A tryptophan in a loop is the most distinctive residue of the site explored here. Large, flat and mostly greasy, it sits among histidines, phenylalanines and lysines on a YdhG-like domain-containing protein from bacteria. The binder is a nanobody, a single antibody domain that grips its target mainly through three loops, CDR1 to CDR3. Everything said here about structure or binding comes out of a model; nothing was measured.

The target sequence: MAEHKWHEEFAALKKIVLSAHLTEETKWGCACFTYNDQNVVLIHGFKEYCALLFFKGSIMHDPENILVQQTANVQAGRQLRFTGLAEIKKQAKVIKDYVEEAIRVEKSGAKVEFKDTNDFPMADEFLQKLDEHPALAEAFYALTPGRQRGYLLHFSSAKQSKTRESRVEKCMPQILAGKGLDD
The starting nanobody: QVQLAESGGGLVQAGGSLRLSCAASGRSIENLFVGWFRQAPGKERDFVAGIGGEFGSTYYADSVKGRFTITRDNYKNTLYLQMDSLKPEDTAVYYCKGEYLNYETLKGAEVWGQGTLVTVSS

Modelled complex:
């Protein structure tokens, strides 16, 4: 079979995950581990790292502060990321502890409440530009909800009005072109 | 948004070769299960070949094994199907399919290309 970049790392991660009480399935071309038919954790590879993706990562305890949010638009999923086999072997107990925490969350019946785009704050500086530029408003609301949220978070995360205004002005051409923040 | 675009179909004589391409956008092809399906007139879409699963394994339908080769080029974000020793029975519209996890919704999604016609004359 063709060698995958993360072959040894995936095998090591799978061994750790299977030491917990999860069922292995193949979904979306990936090893996906379930509890009572619910997705708990998935093994995935990227150009610069391999990862465990926890489906309810946002509500897991993270005592080592090592869960990573892929983008500001990813509300529920969180990753543990690795760049080599030695790192995975060294962290095996921590990884197992996080898998057990994911199982605890699933057993509790807790669910992640996804926010609608309407629940995301809109910076006053962006509102002003939408009022001033009907074409901008038309282009913004034609974007997918995810792209809309990306811009809203980008603008509102700046604490100073001058920074928010600058961010809005820099993004107007991308919005008018129908593109998202990271396109 | 994941999109797939096929190319490379055409008319070829039996025994000949064609190479189909499927250009992916919106996601790295490494994070998809991707494959080729084909649909002959009056028939359902049949699996031809796929690449993905754990560690990028390849899979082939029995009818094409040994004649077709699926590959992917991660730099070009493109899936290929090299079709050799073509037979009239290979005549079909060939579709590229991708299966992926949407990280923002955490739901599975699939996407199909538009299809490319391959005609193998006797």
């Amino acid at each position: 079979m063709a060698e995958h970049k993360w072959h040894e790392e995936f095998a090591a991660l799978k061994k750790i995950v299977l030491s917990a009480h999860l069922t292995e399935e193949t979904k979306w071309g990936c090893a996906c581990f379930t509890y009572n038919d619910q997705n708990v954790v998935l093994i995935h590879g990227f150009k610069e790292y391999c990862a465990l993706l926890f489906f309810k990562g946002s509500i897991m305890h993270d005592p080592e502060n090592i869960l990573v949010q892929q983008t500001a638009n990813v509300q529920a999923g969180r990753q543990l990321r690795f760049t080599g086999l030695a790192e995975i072997k060294k962290q095996a107990k921590v990884i197992k502890d996080y898998v057990e925490e994911a199982i605890r969350v699933e057993k509790s019946g807790a669910k992640v409440e996804f926010k609608d785009t309407n629940d995301f704050p809109m910076a006053d500086e962006f509102l002003q530009k939408l009022d001033e530029h009907p074409a901008l408003a038309e282009a913004f609301y034609a974007l997918t909800p995810g792209r809309q949220r990306g811009y809203l978070l980008h603008f509102s995360s700046a604490k100073q009005s001058k920074t928010r205004e600058s961010r809005v002005e820099k993004c107007m051409p991308q919005i008018l072109a129908g593109k998202g923040l990271d396109d | 948004q994941v999109q797939l675009a096929e190319s490379g179909g055409g008319l070829v004589q039996a025994g000949g070769s064609l190479r189909l391409s499927c250009a992916a956008s919106g996601r790295s092809i490494e994070n998809l299960f991707v494959g080729w399906f084909r649909q002959a007139p009056g028939k359902e879409r049949d699996f031809v070949a796929g690449i993905g699963g754990e560690f990028g394994s390849t899979y082939y339908a029995d009818s094409v094994k040994g004649r077709f080769t699926i590959t992917r080029d991660n730099y070009k974000n493109t899936l290929y199907l090299q079709m050799d020793s073509l037979k009239p029975e290979d005549t079909a519209v060939y579709y590229c399919k991708g299966e992926y996890l949407n990280y923002e919704t955490l739901k599975g999604a699939e996407v199909w290309g538009q299809g490319t016609l391959v005609t193998v004359s006797s």

Numbering simply runs along each chain. The tryptophan is the target's W28. In the starting model, the binder's F33 (CDR1) and L101 (CDR3) pack against it. Y103 (CDR3) lies over the target's H44, F46, L53 and Q70 and hydrogen-bonds to H44. In CDR2, F55 covers H4 and F10, while E54 forms a salt bridge with K14. This start is the first parent sequence; a mutation joins the parent only when it is predicted to improve binding.

Relative to the parent sequence, is the variant with F55L and Y103R a tighter or a looser binder? Far looser, the model predicts. The parent's F55 packs on H4 and F10, and its Y103 on H44, F46, L53 and Q70. With both residues changed, the model finds no placement it trusts, so the new contacts can't be read. Putting a charge where an aromatic ring met F46 and L53 may be part of the trouble, but the step can't separate the two mutations. The parent stays.

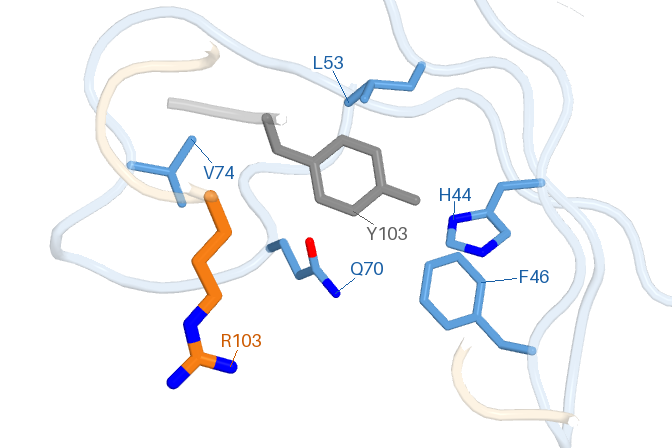
Y103R in close-up, with the old side chain gray, the new one orange and the target's H44, F46, L53, Q70 and V74 blue. These views use one predicted model apiece and draw its polar contacts as dashes; the text goes by what most predictions agree on, which may be fewer bonds.

Do F33Y and E104S together strengthen, weaken or preserve binding? They weaken it, by the model's estimate. Y33 still packs on the target's W28 and G29, as F33 did. In CDR3, E104 leaves N73 and the shorter S104 meets L127 instead, as the binder shifts. L106 also loses its packing on A76. Either mutation could be responsible, so the parent is unchanged.

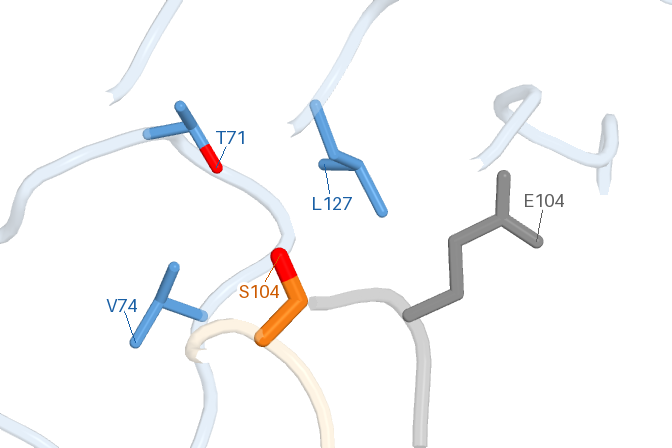
E104S in close-up, the old binder laid onto the new pose, with the target's T71, V74 and L127.

How would you rate F55S plus Y103R as a modification to the binder? Very harmful, most likely, according to the prediction. Small, polar S55 replaces the ring that packed on H4 and F10, and R103 again replaces the tyrosine over H44, F46, L53 and Q70. Once more there is no trustworthy placement to inspect. Losing greasy surface at both positions is a plausible cause, though their shares remain unknown. The parent stays.

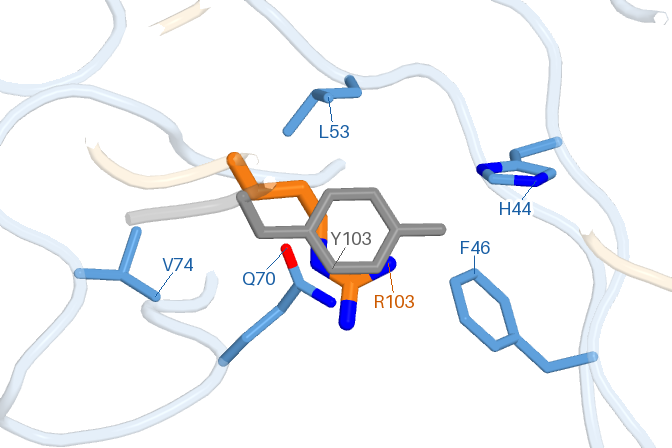
Y103R in close-up, the variant laid onto the earlier design's pose, with the target's H44, F46, L53, Q70 and V74.

Does G56N make this a weaker binder? No, predicted binding is about the same. G56, in CDR2, only grazes the target's M1, and N56 only grazes A2. A side chain with so little to touch probably has little to offer. The parent keeps its glycine.

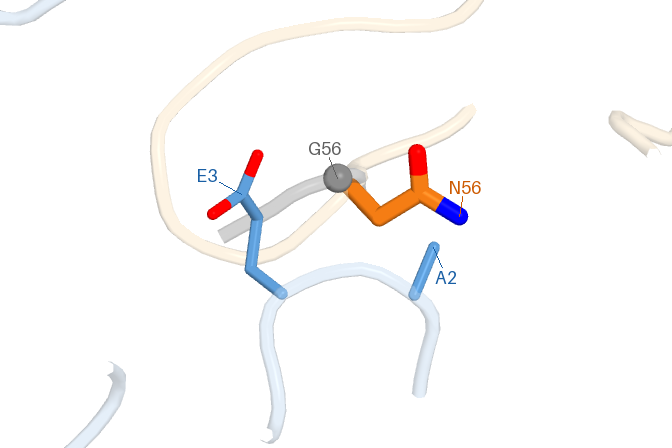
G56N in close-up, with the target's A2 and E3.

Is the G52S variant tighter or looser than the parent sequence? Tighter, the model predicts. Position 52, also in CDR2, lightly touches the target's G29 before and after. The visible gain is next door, where E54 now packs on F10. Serine's own contact doesn't explain the improvement. G52S joins the parent.

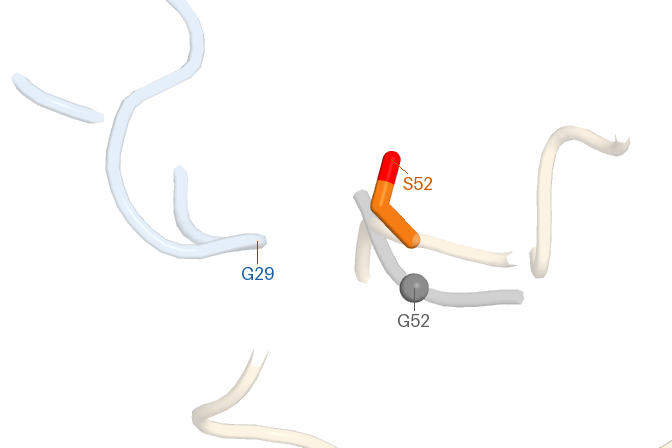
G52S in close-up, beside the target's G29.

What is the best estimate for N31A: stronger, weaker or preserved binding? Weaker, by this prediction. In CDR1, N31 packs on the target's H44 and its side chain hydrogen-bonds to the backbone of G45. A31 keeps the packing but can't make that bond. R27 gains packing on H44, and N74 gains a hydrogen bond to the backbone of E3, yet neither seems to make up for the loss. The parent keeps N31.

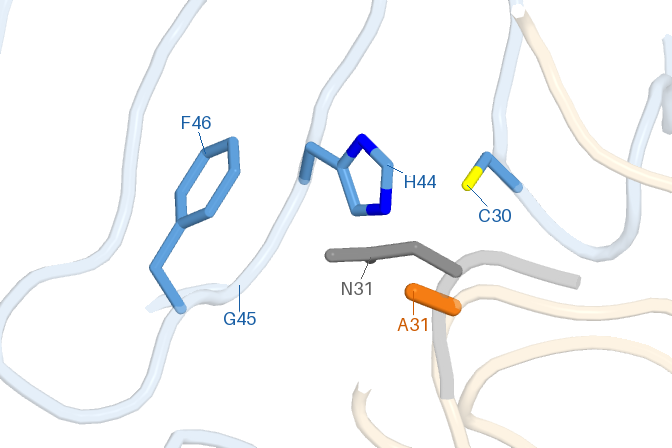
N31A in close-up, with the target's C30, H44, G45 and F46.

How does Y100I rate as a change to binding? Strongly harmful, most likely, in the model's view. Y100, in CDR3, touches the target's W28 only lightly in the parent. With I100 there is no reliable placement to compare. Isoleucine is greasy but lacks an aromatic ring, which may matter beside a tryptophan; still, so slight a contact doesn't account for so large a predicted drop. Y100 stays.

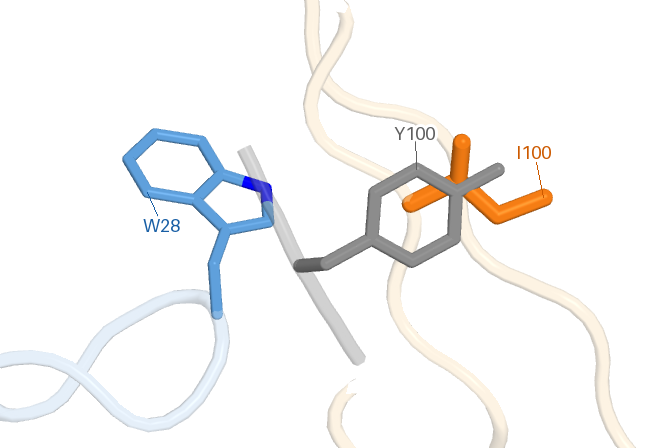
Y100I in close-up, beside the target's W28.

Does N31S make the design a weaker binder? Yes, weaker, the model expects. N31 packs on H44 and bonds to the backbone of G45; S31 just brushes W28 and H44. Elsewhere, E54 loses its salt bridge with K14. Serine is polar but shorter than asparagine, so reach may be what it lacks. N31 remains in the parent.

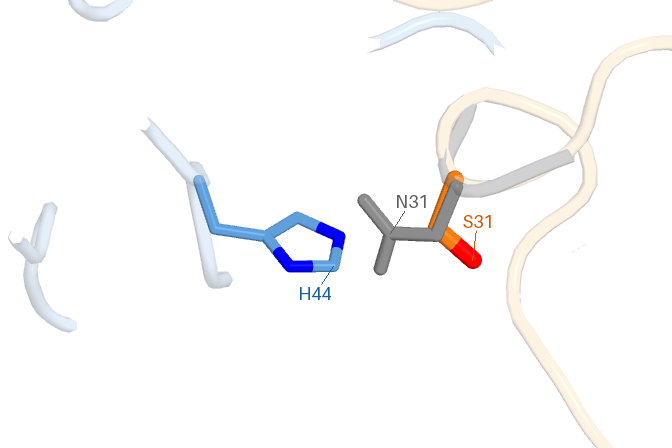
N31S in close-up, the old binder laid onto the new pose, with the target's H44.

Is the L32M variant a tighter or a looser binder than the parent? Tighter, by prediction. L32, in CDR1, lightly touches the target's W28 and G29, and M32 adds an equally light touch on C30. The surroundings change in both directions: N74 gains a hydrogen bond to the backbone of E3, while E54 loses its salt bridge with K14. These contacts don't clearly explain the gain. L32M is carried forward with G52S.

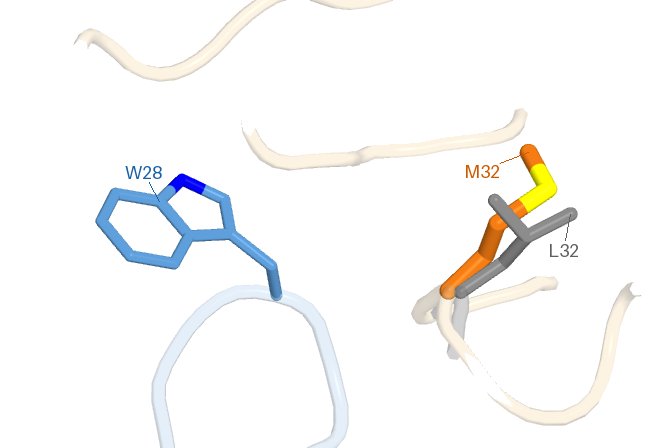
L32M in close-up, beside the target's W28.

Would N31E strengthen, weaken or preserve binding? It weakens it, the model estimates. The parent's N31 packs on H44 and bonds to the backbone of G45, whereas E31 gives up both and packs on F46. F55 gains packing on F10, but N74 loses its bond to the backbone of E3. A negative charge against a greasy phenylalanine is probably a poor exchange for asparagine's contacts. N31 stays.

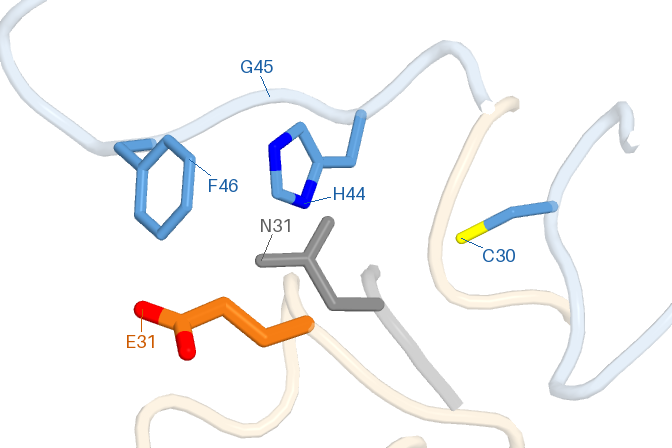
N31E in close-up, with the target's C30, H44, G45 and F46.

How should L101N be rated? Very harmful, most likely, on the model's evidence. L101, in CDR3, packs on the target's W28 and F55. With N101 the binder is modelled in a different pose, where this residue makes only faint contact with Q38 and K56. Polar asparagine is likely a poor partner for two aromatic rings. The parent keeps L101.

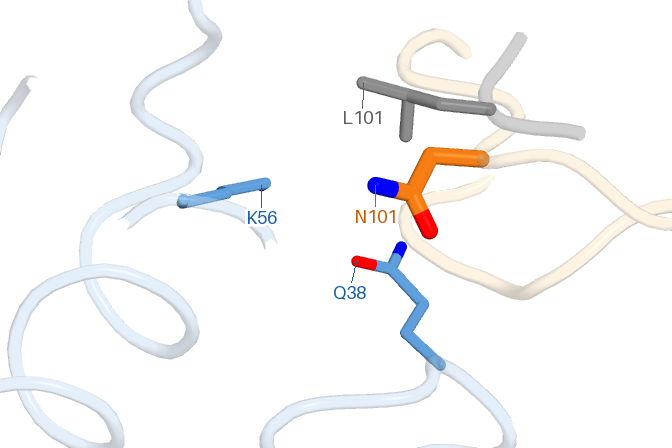
L101N in close-up, the old binder laid onto the new pose, with the target's Q38 and K56.

Does F33Y, on its own, make a weaker binder? Yes, weaker, by prediction. F33 and Y33 show the same contacts with W28: packing plus a backbone-to-backbone hydrogen bond. The losses lie elsewhere, in side-chain bonds from E54 to the backbone of A31 and from N74 to the backbone of E3. Tyrosine adds a polar hydroxyl, which may sit less comfortably here, but the direct contacts don't show why. F33 stays.

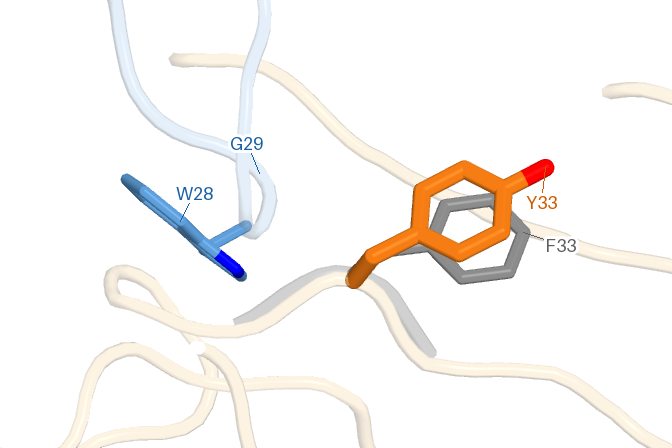
F33Y in close-up, with the target's W28 and G29.

Relative to the parent sequence, is E104L tighter or looser? Far looser, the model predicts. E104, in CDR3, packs on and hydrogen-bonds to the target's N73. L104 still packs there and adds V74, but can't make the bond. The pose shifts, F55 gains packing on F10, and N74 loses its bond to E3. Losing a polar partner for N73 plausibly hurts, though perhaps not enough to explain the whole drop. E104 stays.

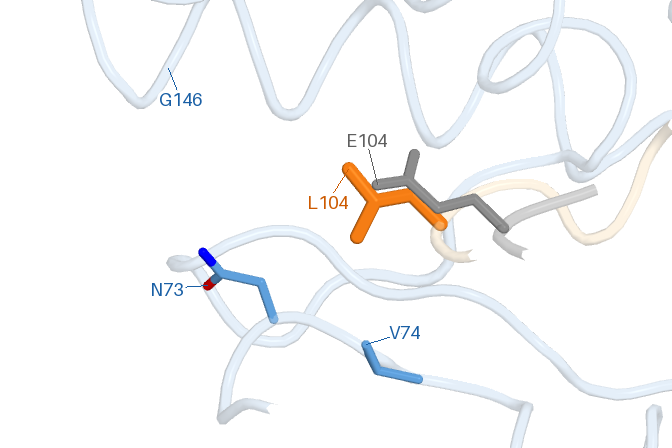
E104L in close-up, with the target's N73, V74 and G146.

What does L106F do: strengthen, weaken or preserve binding? It weakens it, by the model's estimate. L106, in CDR3, packs on the target's F55 and A76. The bulkier F106 packs on L53, F55 and G77, so it isn't short of neighbors. The N74 bond to the backbone of E3 disappears. Perhaps the larger ring fits less well, but the contacts don't settle it. L106 stays.

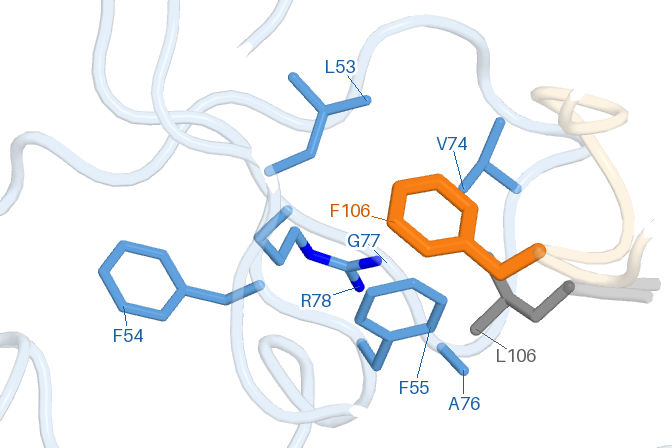
L106F in close-up, with the target's L53, F54, F55, V74, A76, G77 and R78.

And E30D, how does that rate? Neutral, most likely; the model puts it level with the parent. E30, in CDR1, lightly touches the target's E3, H4, K5 and C30, and the shorter D30 keeps only the touch on C30. The negative charge survives, and the lost contacts were slight, which may be why little changes. The parent keeps E30.

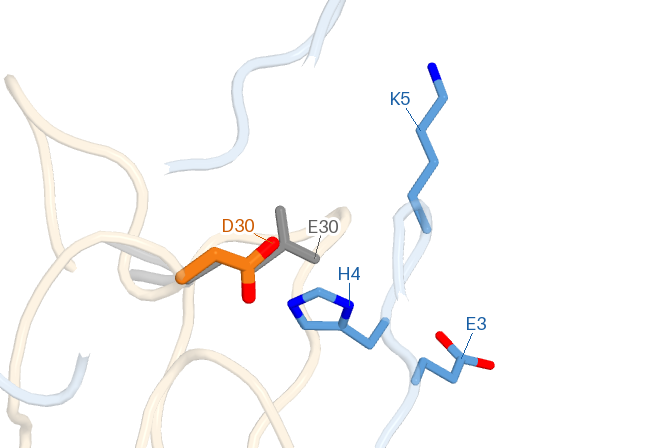
E30D in close-up, with the target's E3, H4 and K5.

Do Y103T and A109L together make the binder weaker? No, stronger, the model predicts. T103 still packs on H44, F46 and L53, and trades the hydrogen bond to H44 for one to Q70. Position 109, also in CDR3, has no steady target contact in either version. As the pose shifts, R27 bonds to H44, E30's backbone to H4, and E30's side chain to the backbone of K5. In exchange, N31 loses its bond to G45, and the backbone pairings of F33 with W28 and G53 with G29 go. A small side chain that is both polar and partly greasy seems to suit this mixed pocket, but A109L may share the credit. Both mutations join the parent.

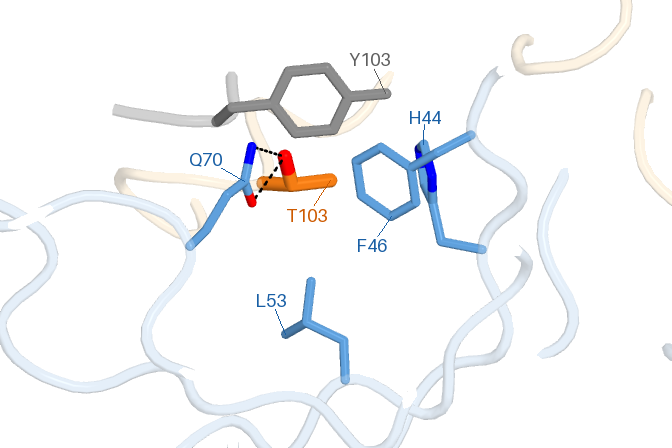
Y103T in close-up, the old binder laid onto the new pose, with the target's H44, F46, L53 and Q70.

Is E30R tighter or looser than this parent? Looser, by prediction. E30 now packs on H4, its backbone bonds to H4, and its side chain bonds to the backbone of K5. R30 packs on E3 instead, and the pose shifts. N31 regains its bond to the backbone of G45 and E54 bonds to that of W6, but N31's bond to H4 and E54's contacts with G29 are lost. Reversing the charge near K5 is a likely part of the problem. E30 stays.

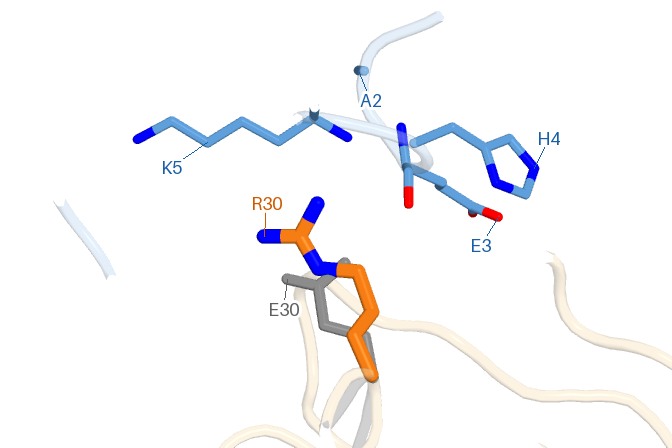
E30R in close-up, the old binder laid onto the new pose, with the target's A2, E3, H4 and K5.

The best design therefore carries G52S, L32M, Y103T and A109L, and is predicted to bind far better than the start.

The final nanobody: QVQLAESGGGLVQAGGSLRLSCAASGRSIENMFVGWFRQAPGKERDFVAGISGEFGSTYYADSVKGRFTITRDNYKNTLYLQMDSLKPEDTAVYYCKGEYLNTETLKGLEVWGQGTLVTVSS

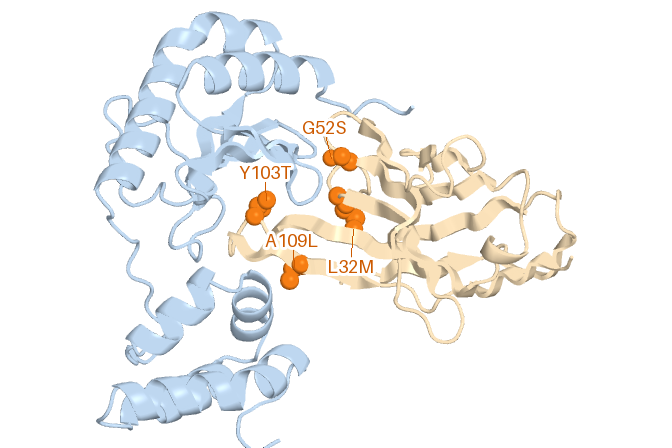
The whole final complex, target pale blue and binder pale orange, with the side chains that differ from the start as orange spheres.

What does this target want from a binder? The predictions favor a greasy CDR3 core, with L101 on W28 and L42, and L106 on L53 and F55. Polar N101 and bulkier F106 both fare worse. Beside them, Y100 and F33 look best left alone, even though their visible contacts don't fully say why.

Around that core, the predictions favor precise polar groups. Position 31 wants asparagine, since alanine, serine and glutamate all fall short. Position 30 wants an acid: aspartate matches glutamate, while arginine does worse. Glutamate is also favored at 104, where leucine is much worse; serine was tried only alongside F33Y, a mutation that is unfavorable by itself. At 103, threonine is promising, though it arrived with A109L, and arginine is best avoided, though it was only tried with changes at F55. F55 itself packs on H7, F10, A11 and K14 in the final model, but was never changed alone, so its importance is inferred from contacts.

In the lighter contacts, G52S and L32M are favored for reasons the model doesn't make plain, and position 56 appears indifferent to asparagine. Broadly, the predictions favor keeping grease on the aromatic patch, acids near K5 and N73, and positive charge away from both position 30 and the pocket around H44.